Mutating a nanobody against shikimate kinase

The target is shikimate kinase from Rhodospirillales: MADFPAQQVDLKNLKPVVMIGLMGAGKSRIGRELATRLDLPFVDADDEIVEAAGCSISDIFELYGEEAFRDVEKRVIFRLLEDKGTIISTGGGAFMNAEIRQAIADQGISIWLRADLNILVERTGRRSGRPLLENGDPKLILQGLIEERYPVYAEADIVVESQEVPIEDTVDETEKALENFIANELNNE

The starting binder is a nanobody: QVQLVESGGGLVQAGGSLRLSCAASGFTGPIAETHWYRQAPGKEREWVAAIDTANGEAHYADSVKGRFTISRDNAKNTVYLQMNSLKPEDTAVYYCNVIVQEGSSYYLSYWGQGTQVTVSS

Co-folded model of the target and the binder:
């Protein structure tokens, strides 16, 4: 029997963990709590975009258009992927870009926080200032986004159900999922 | 540990057919979904089809609708992709992706190594 000593995973050298999913899924809240538990930095890609652009995301859309926003978003995410041992949250549209998706597949670990329509409608109804939801029926808009995006989000390494439960329960499941994913990668190398 | 083996690829003339298989073993929970993706040289990976393992509901990319059929054999933990009316544009490495429930509310994604499909004109 070949017996290898188990090596502790050095989380500071782990590929960045990237939270994806629709608005209302809890990417930043769950990502921040996960980062706290793992003693890792948390970075919100949208905050980094705001810093890089010098204005709000809404202002970028209104003044420069979606294409400009997506270009800044791509550059910011590519930079963030260079940092090991970080938890990154992304906007709901980031993973839809094939270049971003490939970079995350090569250089990171993706976690999709998947939520049912009714949960997304309730959670986004608690917030104002969402440009995509202010110009129509939020349920119809979110349903369309689910139909468009969930087949693409399915490329993620990990899927965690974002349910009507205390945040601690979802963070627990996310941590377990990440631990199992890492264990699988070590066994296959 | 989970292992996925794709098979059934090969060289075929345009208009021909191939049947791909994805056999899964070693998983620790029920398989929720199986997806097929493909990647042609110099191109980005593209989604092709998916099947819900429990209810058999299938979905297809517009580029393959009417020509490809995804199906399952739950007793063998195998998913098939029947590819008819093949075109040179279908030339790619085809990858099986399996989403396995491994916790009460989380799933892990597993990928096969791919099988080459080449469609000559």
């Amino acid at each position: 029997m070949a017996d290898f000593p188990a090596q502790q995973v050095d989380l500071k050298n782990l590929k960045p963990v990237v939270m994806i999913g629709l608005m209302g899924a809890g990417k930043s809240r769950i990502g921040r709590e996960l980062a706290t538990r793992l003693d890792l930095p948390f970075v919100d890609a949208d905050d980094e975009i705001v810093e890089a652009a010098g204005c709000s995301i809404s202002d970028i859309f209104e003044l420069y258009g979606e294409e400009a926003f997506r270009d800044v978003e791509k550059r910011v995410i590519f930079r963030l992927l260079e940092d090991k041992g970080t938890i990154i949250s992304t906007g709901g549209g980031a993973f839809m870009n094939a270049e971003i998706r490939q970079a995350i597949a090569d250089q990171g670990i993706s976690i999709w926080l998947r939520a049912d329509l009714n949960i997304l409608v309730e959670r986004t109804g608690r917030r104002s200032g969402r440009p995509l939801l202010e110009n129509g029926d939020p349920k119809l808009i979110l349903q369309g986004l689910i139909e468009e995006r969930y087949p693409v989000y399915a490329e993620a390494d990990i899927v965690v159900e974002s349910q009507e439960v205390p945040i601690e329960d979802t963070v627990d499941e996310t941590e377990k999922a990440l631990e199992n994913f890492i264990a699988n990668e070590l066994n296959n190398e | 540990q989970v292992q996925l083996v794709e098979s059934g690829g090969g060289l075929v003339q345009a208009g021909g057919s191939l049947r791909l298989s994805c056999a899964a073993s070693g998983f620790t929970g029920p398989i929720a979904e199986t997806h097929w993706y493909r990647q042609a040289p110099g191109k980005e990976r593209e989604w092709v089809a998916a099947i819900d393992t429990a209810n058999g509901e299938a979905h297809y990319a517009d580029s393959v609708k009417g020509r490809f059929t995804i199906s399952r054999d739950n007793a063998k933990n195998t998913v098939y992709l029947q590819m008819n009316s093949l075109k040179p544009e279908d030339t790619a490495v085809y990858y099986c992706n399996v989403i396995v429930q491994e916790g009460s509310s989380y799933y892990l994604s597993y990928w096969g190594q791919g099988t080459q499909v080449t469609v000559s004109s």

Residues are numbered sequentially along each chain, without an antibody numbering scheme. All structures and binding effects described here are computed, and none is measured.

The site centres on a target strand, I158 to E161, and a helix bearing E173, K176, A177, N180, F181 and N184. The binder's CDR3 pairs with the strand through backbone hydrogen bonds and rests against the helix. Elsewhere, binder E33 forms a salt bridge with target R114, while framework residues Y37 and E44 touch target E155 and A98. Each round mutates the incumbent, the best binder so far, and is judged against it.

1. Y107D changes a CDR3 tyrosine that pairs with the backbone of target V159, lies against V159 and E161, and hydrogen-bonds to E161. The variant underperforms badly in silico and cannot be placed reliably. Aspartate probably covers too little of the strand and brings negative charge near E161.

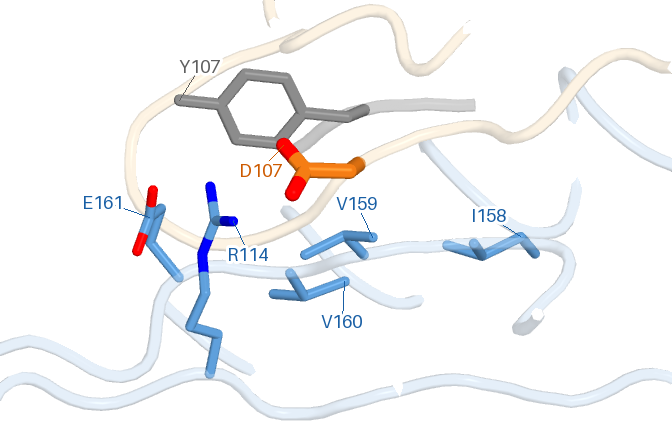
Y107D overlaid on the incumbent's pose near target V159 and E161, with the old side chain gray, the new one orange and target residues blue. These views use one predicted model apiece and draw its polar contacts as dashes; the text counts only contacts that most of the models share.

2. H35T alters a CDR1 residue that grazes target A154, and Y110F alters a CDR3 residue that hydrogen-bonds to target N184. Computed binding goes down. T35 makes no lasting contact, and F110, lacking the hydroxyl, only leans on N184. Binder E33 also loses its salt bridge, and Y107 its hydrogen bond to target E161. Either mutation could be responsible.

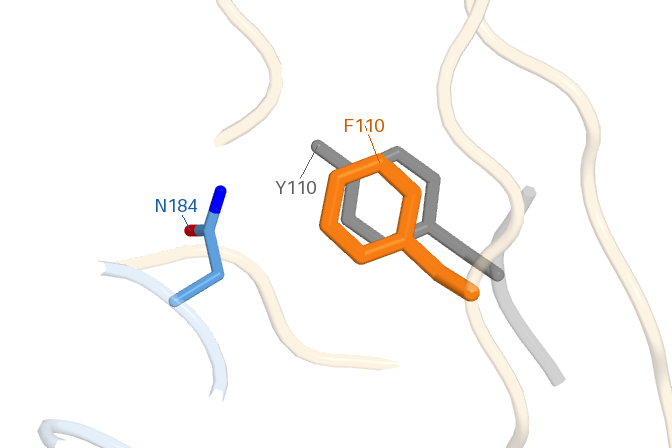
Y110F beside target N184.

3. Y106N replaces a CDR3 ring that sits against target V160, E173, K176 and A177 and hydrogen-bonds to N180. It comes out far behind in the prediction, with no dependable binding position. Asparagine can hydrogen-bond, but is probably too short and polar to fill this space between strand and helix.

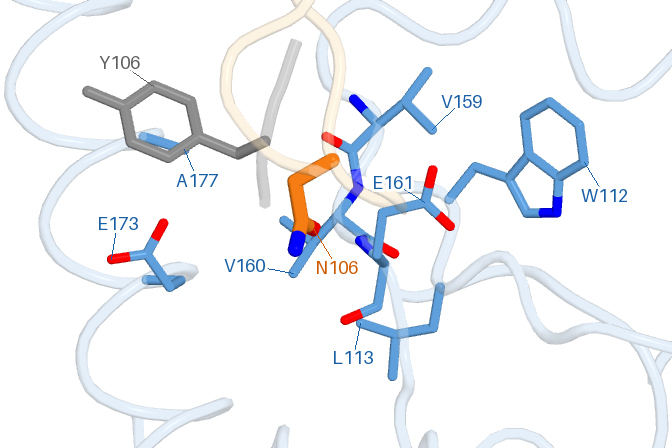
Y106N overlaid on the incumbent's pose near target V160, E173 and A177.

4. L108G and S109Q change neighbours in CDR3. The leucine nestles against target I158, A177, N180 and F181, while the serine touches target D157 and pairs with its backbone. The modelled interface deteriorates sharply, leaving the binder's placement uncertain. Stripping a side chain from a largely hydrophobic patch is a plausible cause, though glutamine may also crowd the strand.

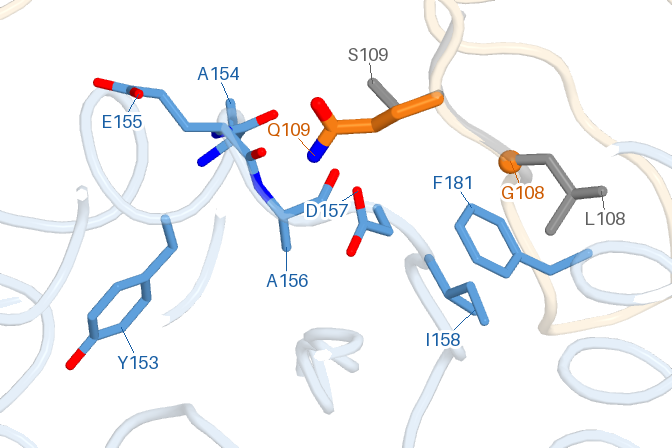
L108G and S109Q overlaid on the incumbent's pose near target D157, I158 and F181.

5. S104I mutates a CDR3 serine that hydrogen-bonds to target E173, and S109G mutates the serine lying against target D157. This pair outperforms the incumbent in silico, and both mutations are carried forward. I104 bonds to E173 through its backbone, and G109 keeps the backbone pairing with D157. Neither serine side chain seems essential, but the contacts do not explain the gain or assign it to one mutation.

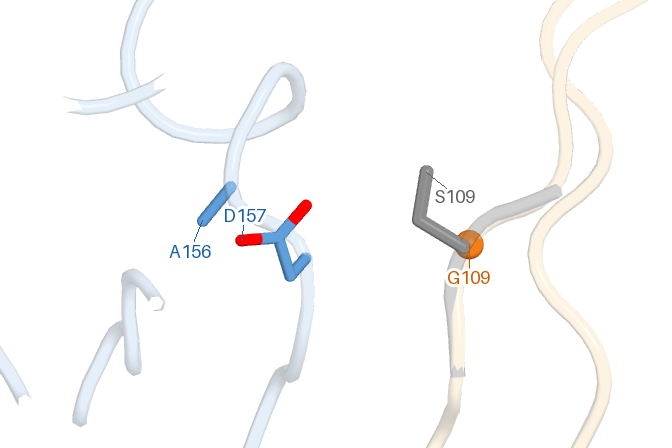
S109G beside target A156 and D157.

6. Y107R puts a long, positive side chain in place of the tyrosine covering target V159 and E161. Computed binding drops steeply. R107 keeps the backbone pairing with V159 but loses the side-chain contacts. Binder E33 loses its salt bridge, Y37 and W47 lose contacts with target P151, and binder E44 approaches the like-charged target E99. Since both charges fare poorly here, the position probably depends on tyrosine's flat ring and hydroxyl.

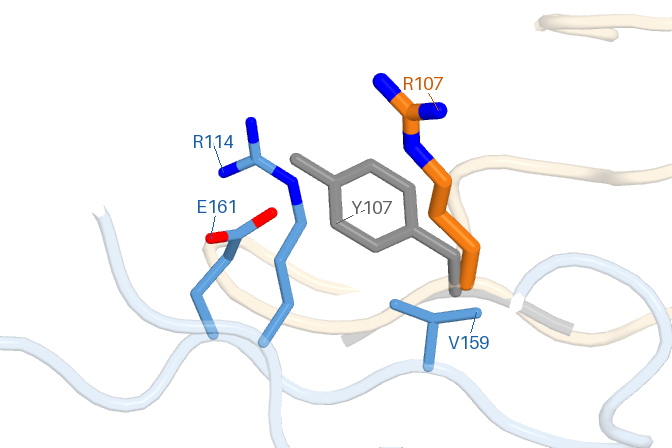
Y107R near target R114, V159 and E161.

7. Y106N is tried on the updated incumbent, where the tyrosine still spans target V160 and the helix. The variant falls far behind in the prediction and finds no convincing placement. The mutations at binder positions 104 and 109 apparently cannot compensate for the missing ring.

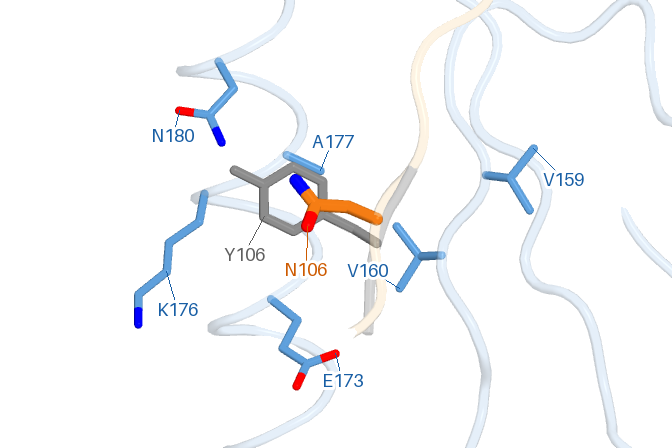
Y106N near target V160, K176, A177 and N180.

8. S105D changes a CDR3 serine that touches target E161, pairs with its backbone, and hydrogen-bonds to target E173 through both backbone and side chain. The modelled interface deteriorates severely, and no trustworthy arrangement emerges. Aspartate probably trades a hydrogen-bond donor for repulsion between two glutamates.

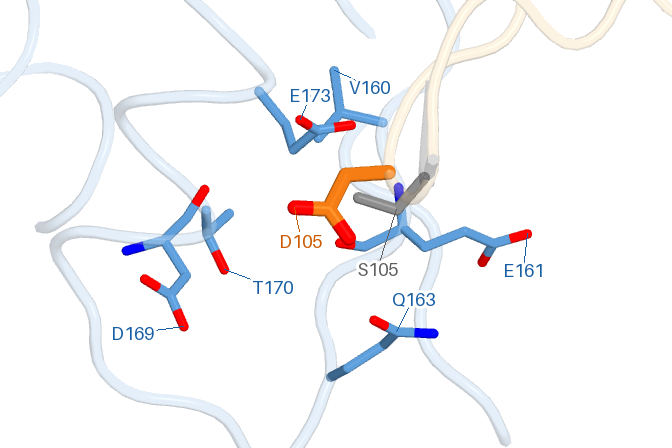
S105D overlaid on the incumbent's pose near target E161, D169 and E173.

9. Y106H and L108F alter both CDR3 side chains that lie between strand and helix. The tyrosine reaches from target V160 to N180, and the leucine now touches target I158, N180 and F181. Together they underperform by a wide margin in silico. H106 keeps the tyrosine's contacts and adds hydrogen bonds to E173, while F108 also reaches A177. However, the binder shifts, and its S105 and Y107 lose hydrogen bonds to target E173 and E161. The new shapes may fit locally at their neighbours' expense, though their effects cannot be separated.

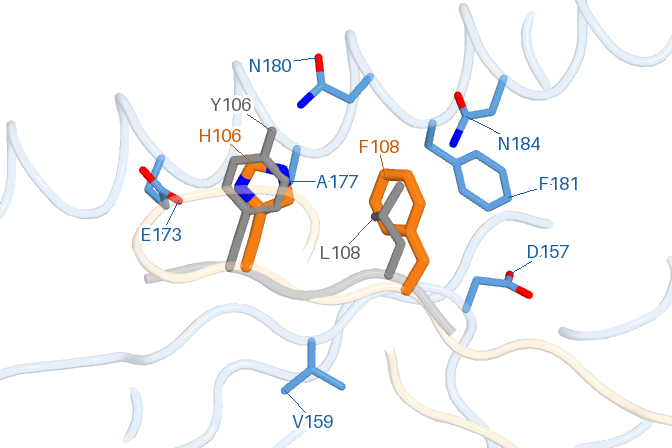
Y106H and L108F near target E173, A177, N180 and F181.

10. G109Q adds a side chain where CDR3 pairs with target D157, and Y110W enlarges the ring that hydrogen-bonds to target N184. Computed binding goes down heavily, and the binder's position is unresolved. Crowding is a reasonable guess, but glutamine at 109 has appeared only alongside other mutations, so its share is unknown.

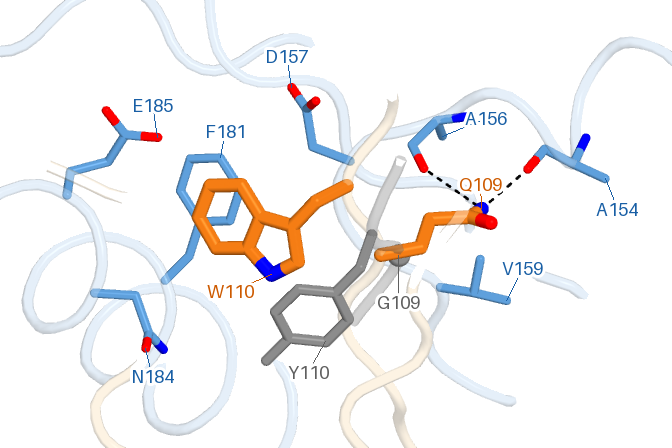
G109Q and Y110W near target D157, F181 and N184.

11. D52F changes a CDR2 aspartate that has no consistent contact with the target. The modelled interface improves, and F52 joins the incumbent. The ring just brushes target R114, and framework R45 gains a salt bridge with target E155. Aromatic rings can sit favorably against arginine, but so light a touch is an incomplete explanation. The binder may also settle better as a whole.

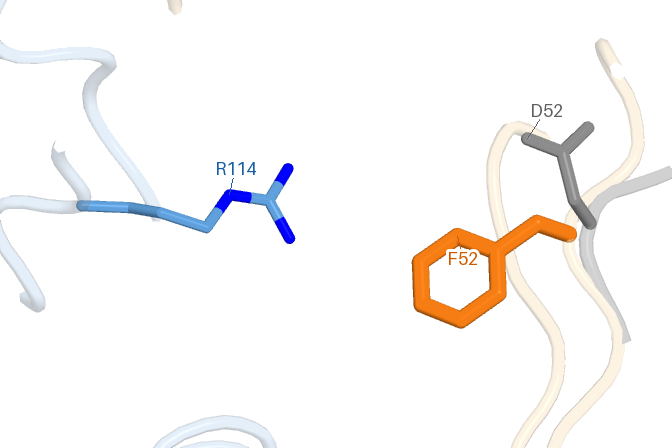
D52F beside target R114.

12. L108V shortens the leucine resting on target I158, N180 and F181. It comes out behind in the prediction. Valine reaches only F181, and binder Y110 loses its hydrogen bond to target N184. Being hydrophobic is apparently not enough, and leucine's length seems to matter.

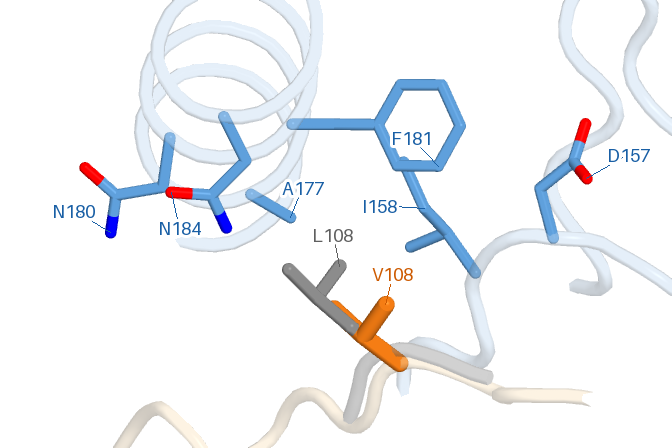
L108V near target I158, N180, F181 and N184.

13. A58T changes a CDR2 residue with no stable target contact, while G109S restores the original serine opposite target D157. Computed binding goes down. T58 remains out of contact, S109 touches D157 again and keeps the backbone pairing, and binder H35 loses its contact with target A154. Together with round 5, this suggests a preference for glycine at 109, although neither round isolates it.

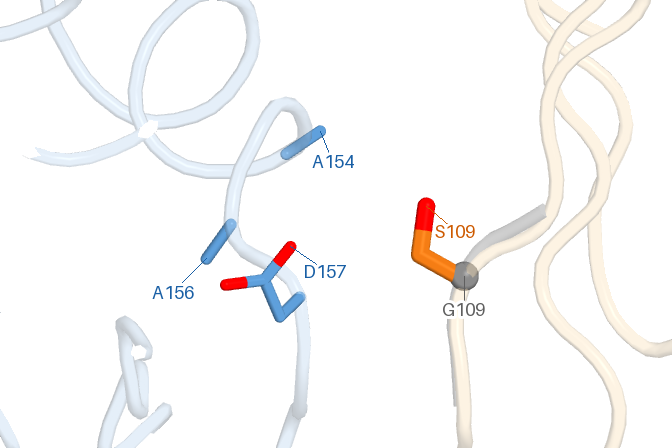
G109S near target A154, A156 and D157.

14. F52Y adds a hydroxyl to the ring skimming target R114, and L108D replaces the leucine on target I158, N180 and F181. The variant greatly underperforms in silico and cannot be positioned with confidence. A charge in the hydrophobic patch is the likelier cause, so this says little about tyrosine at 52.

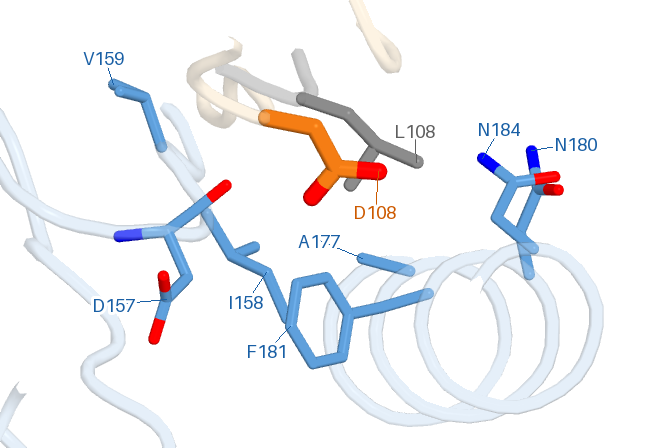
L108D overlaid on the incumbent's pose near target I158, A177 and F181.

15. Y106N is tested with F52 present, again replacing the ring against target V160, E173, K176 and A177. It lands far behind in the prediction, without a reliable placement. The same result in three backgrounds suggests that this tyrosine is an anchor.

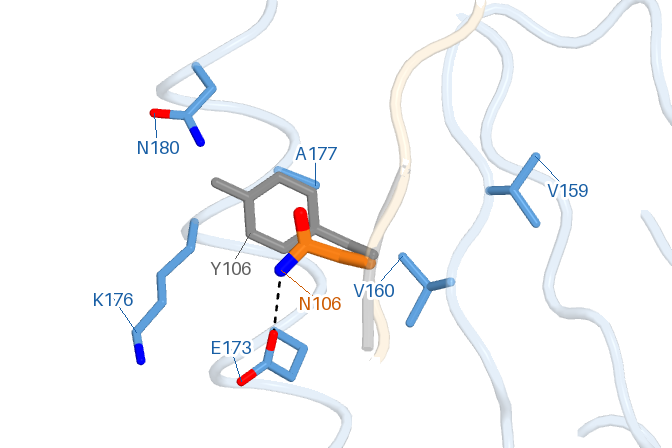
Y106N near target V160, E173, A177 and N180.

The best design carries D52F, S104I and S109G. It comes out far ahead of the start in the prediction, and its interface is modelled with confidence.

Its sequence is: QVQLVESGGGLVQAGGSLRLSCAASGFTGPIAETHWYRQAPGKEREWVAAIFTANGEAHYADSVKGRFTISRDNAKNTVYLQMNSLKPEDTAVYYCNVIVQEGISYYLGYWGQGTQVTVSS

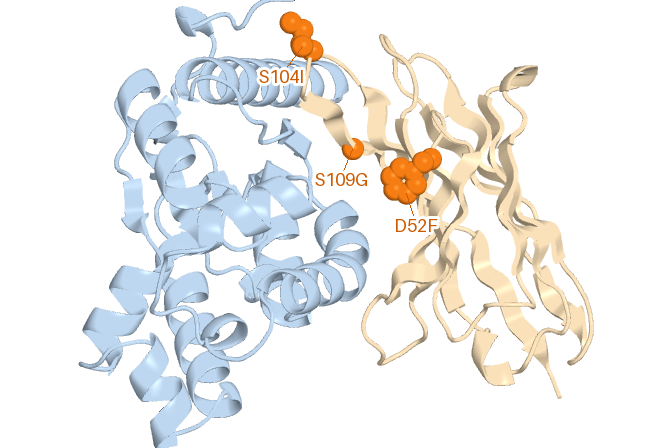
The whole final complex, with the target pale blue, the binder pale orange and the side chains that differ from the start as orange spheres.

The predictions favor a CDR3 that pairs with the target backbone at D157, V159 and E161 and presents closely fitting side chains. Binder position 105 suits a small hydrogen-bond donor between target E161 and E173. Tyrosine is favored at 106, between strand and helix, and at 107, over target V159 and E161. Position 108 wants leucine's reach toward target I158 and F181. With less certainty, the predictions favor glycine at 109 and tyrosine at 110 for target N184, and they accept isoleucine at 104.

Outside CDR3, they favor phenylalanine over aspartate at binder position 52, and the best design has salt bridges from binder E33 to target R114 and from binder R45 to target E155. They argue against negative charge at 105, either charge at 107, a small polar residue at 106, and shortening or probably charging 108. Added contacts are best avoided when they come at the cost of neighbouring hydrogen bonds.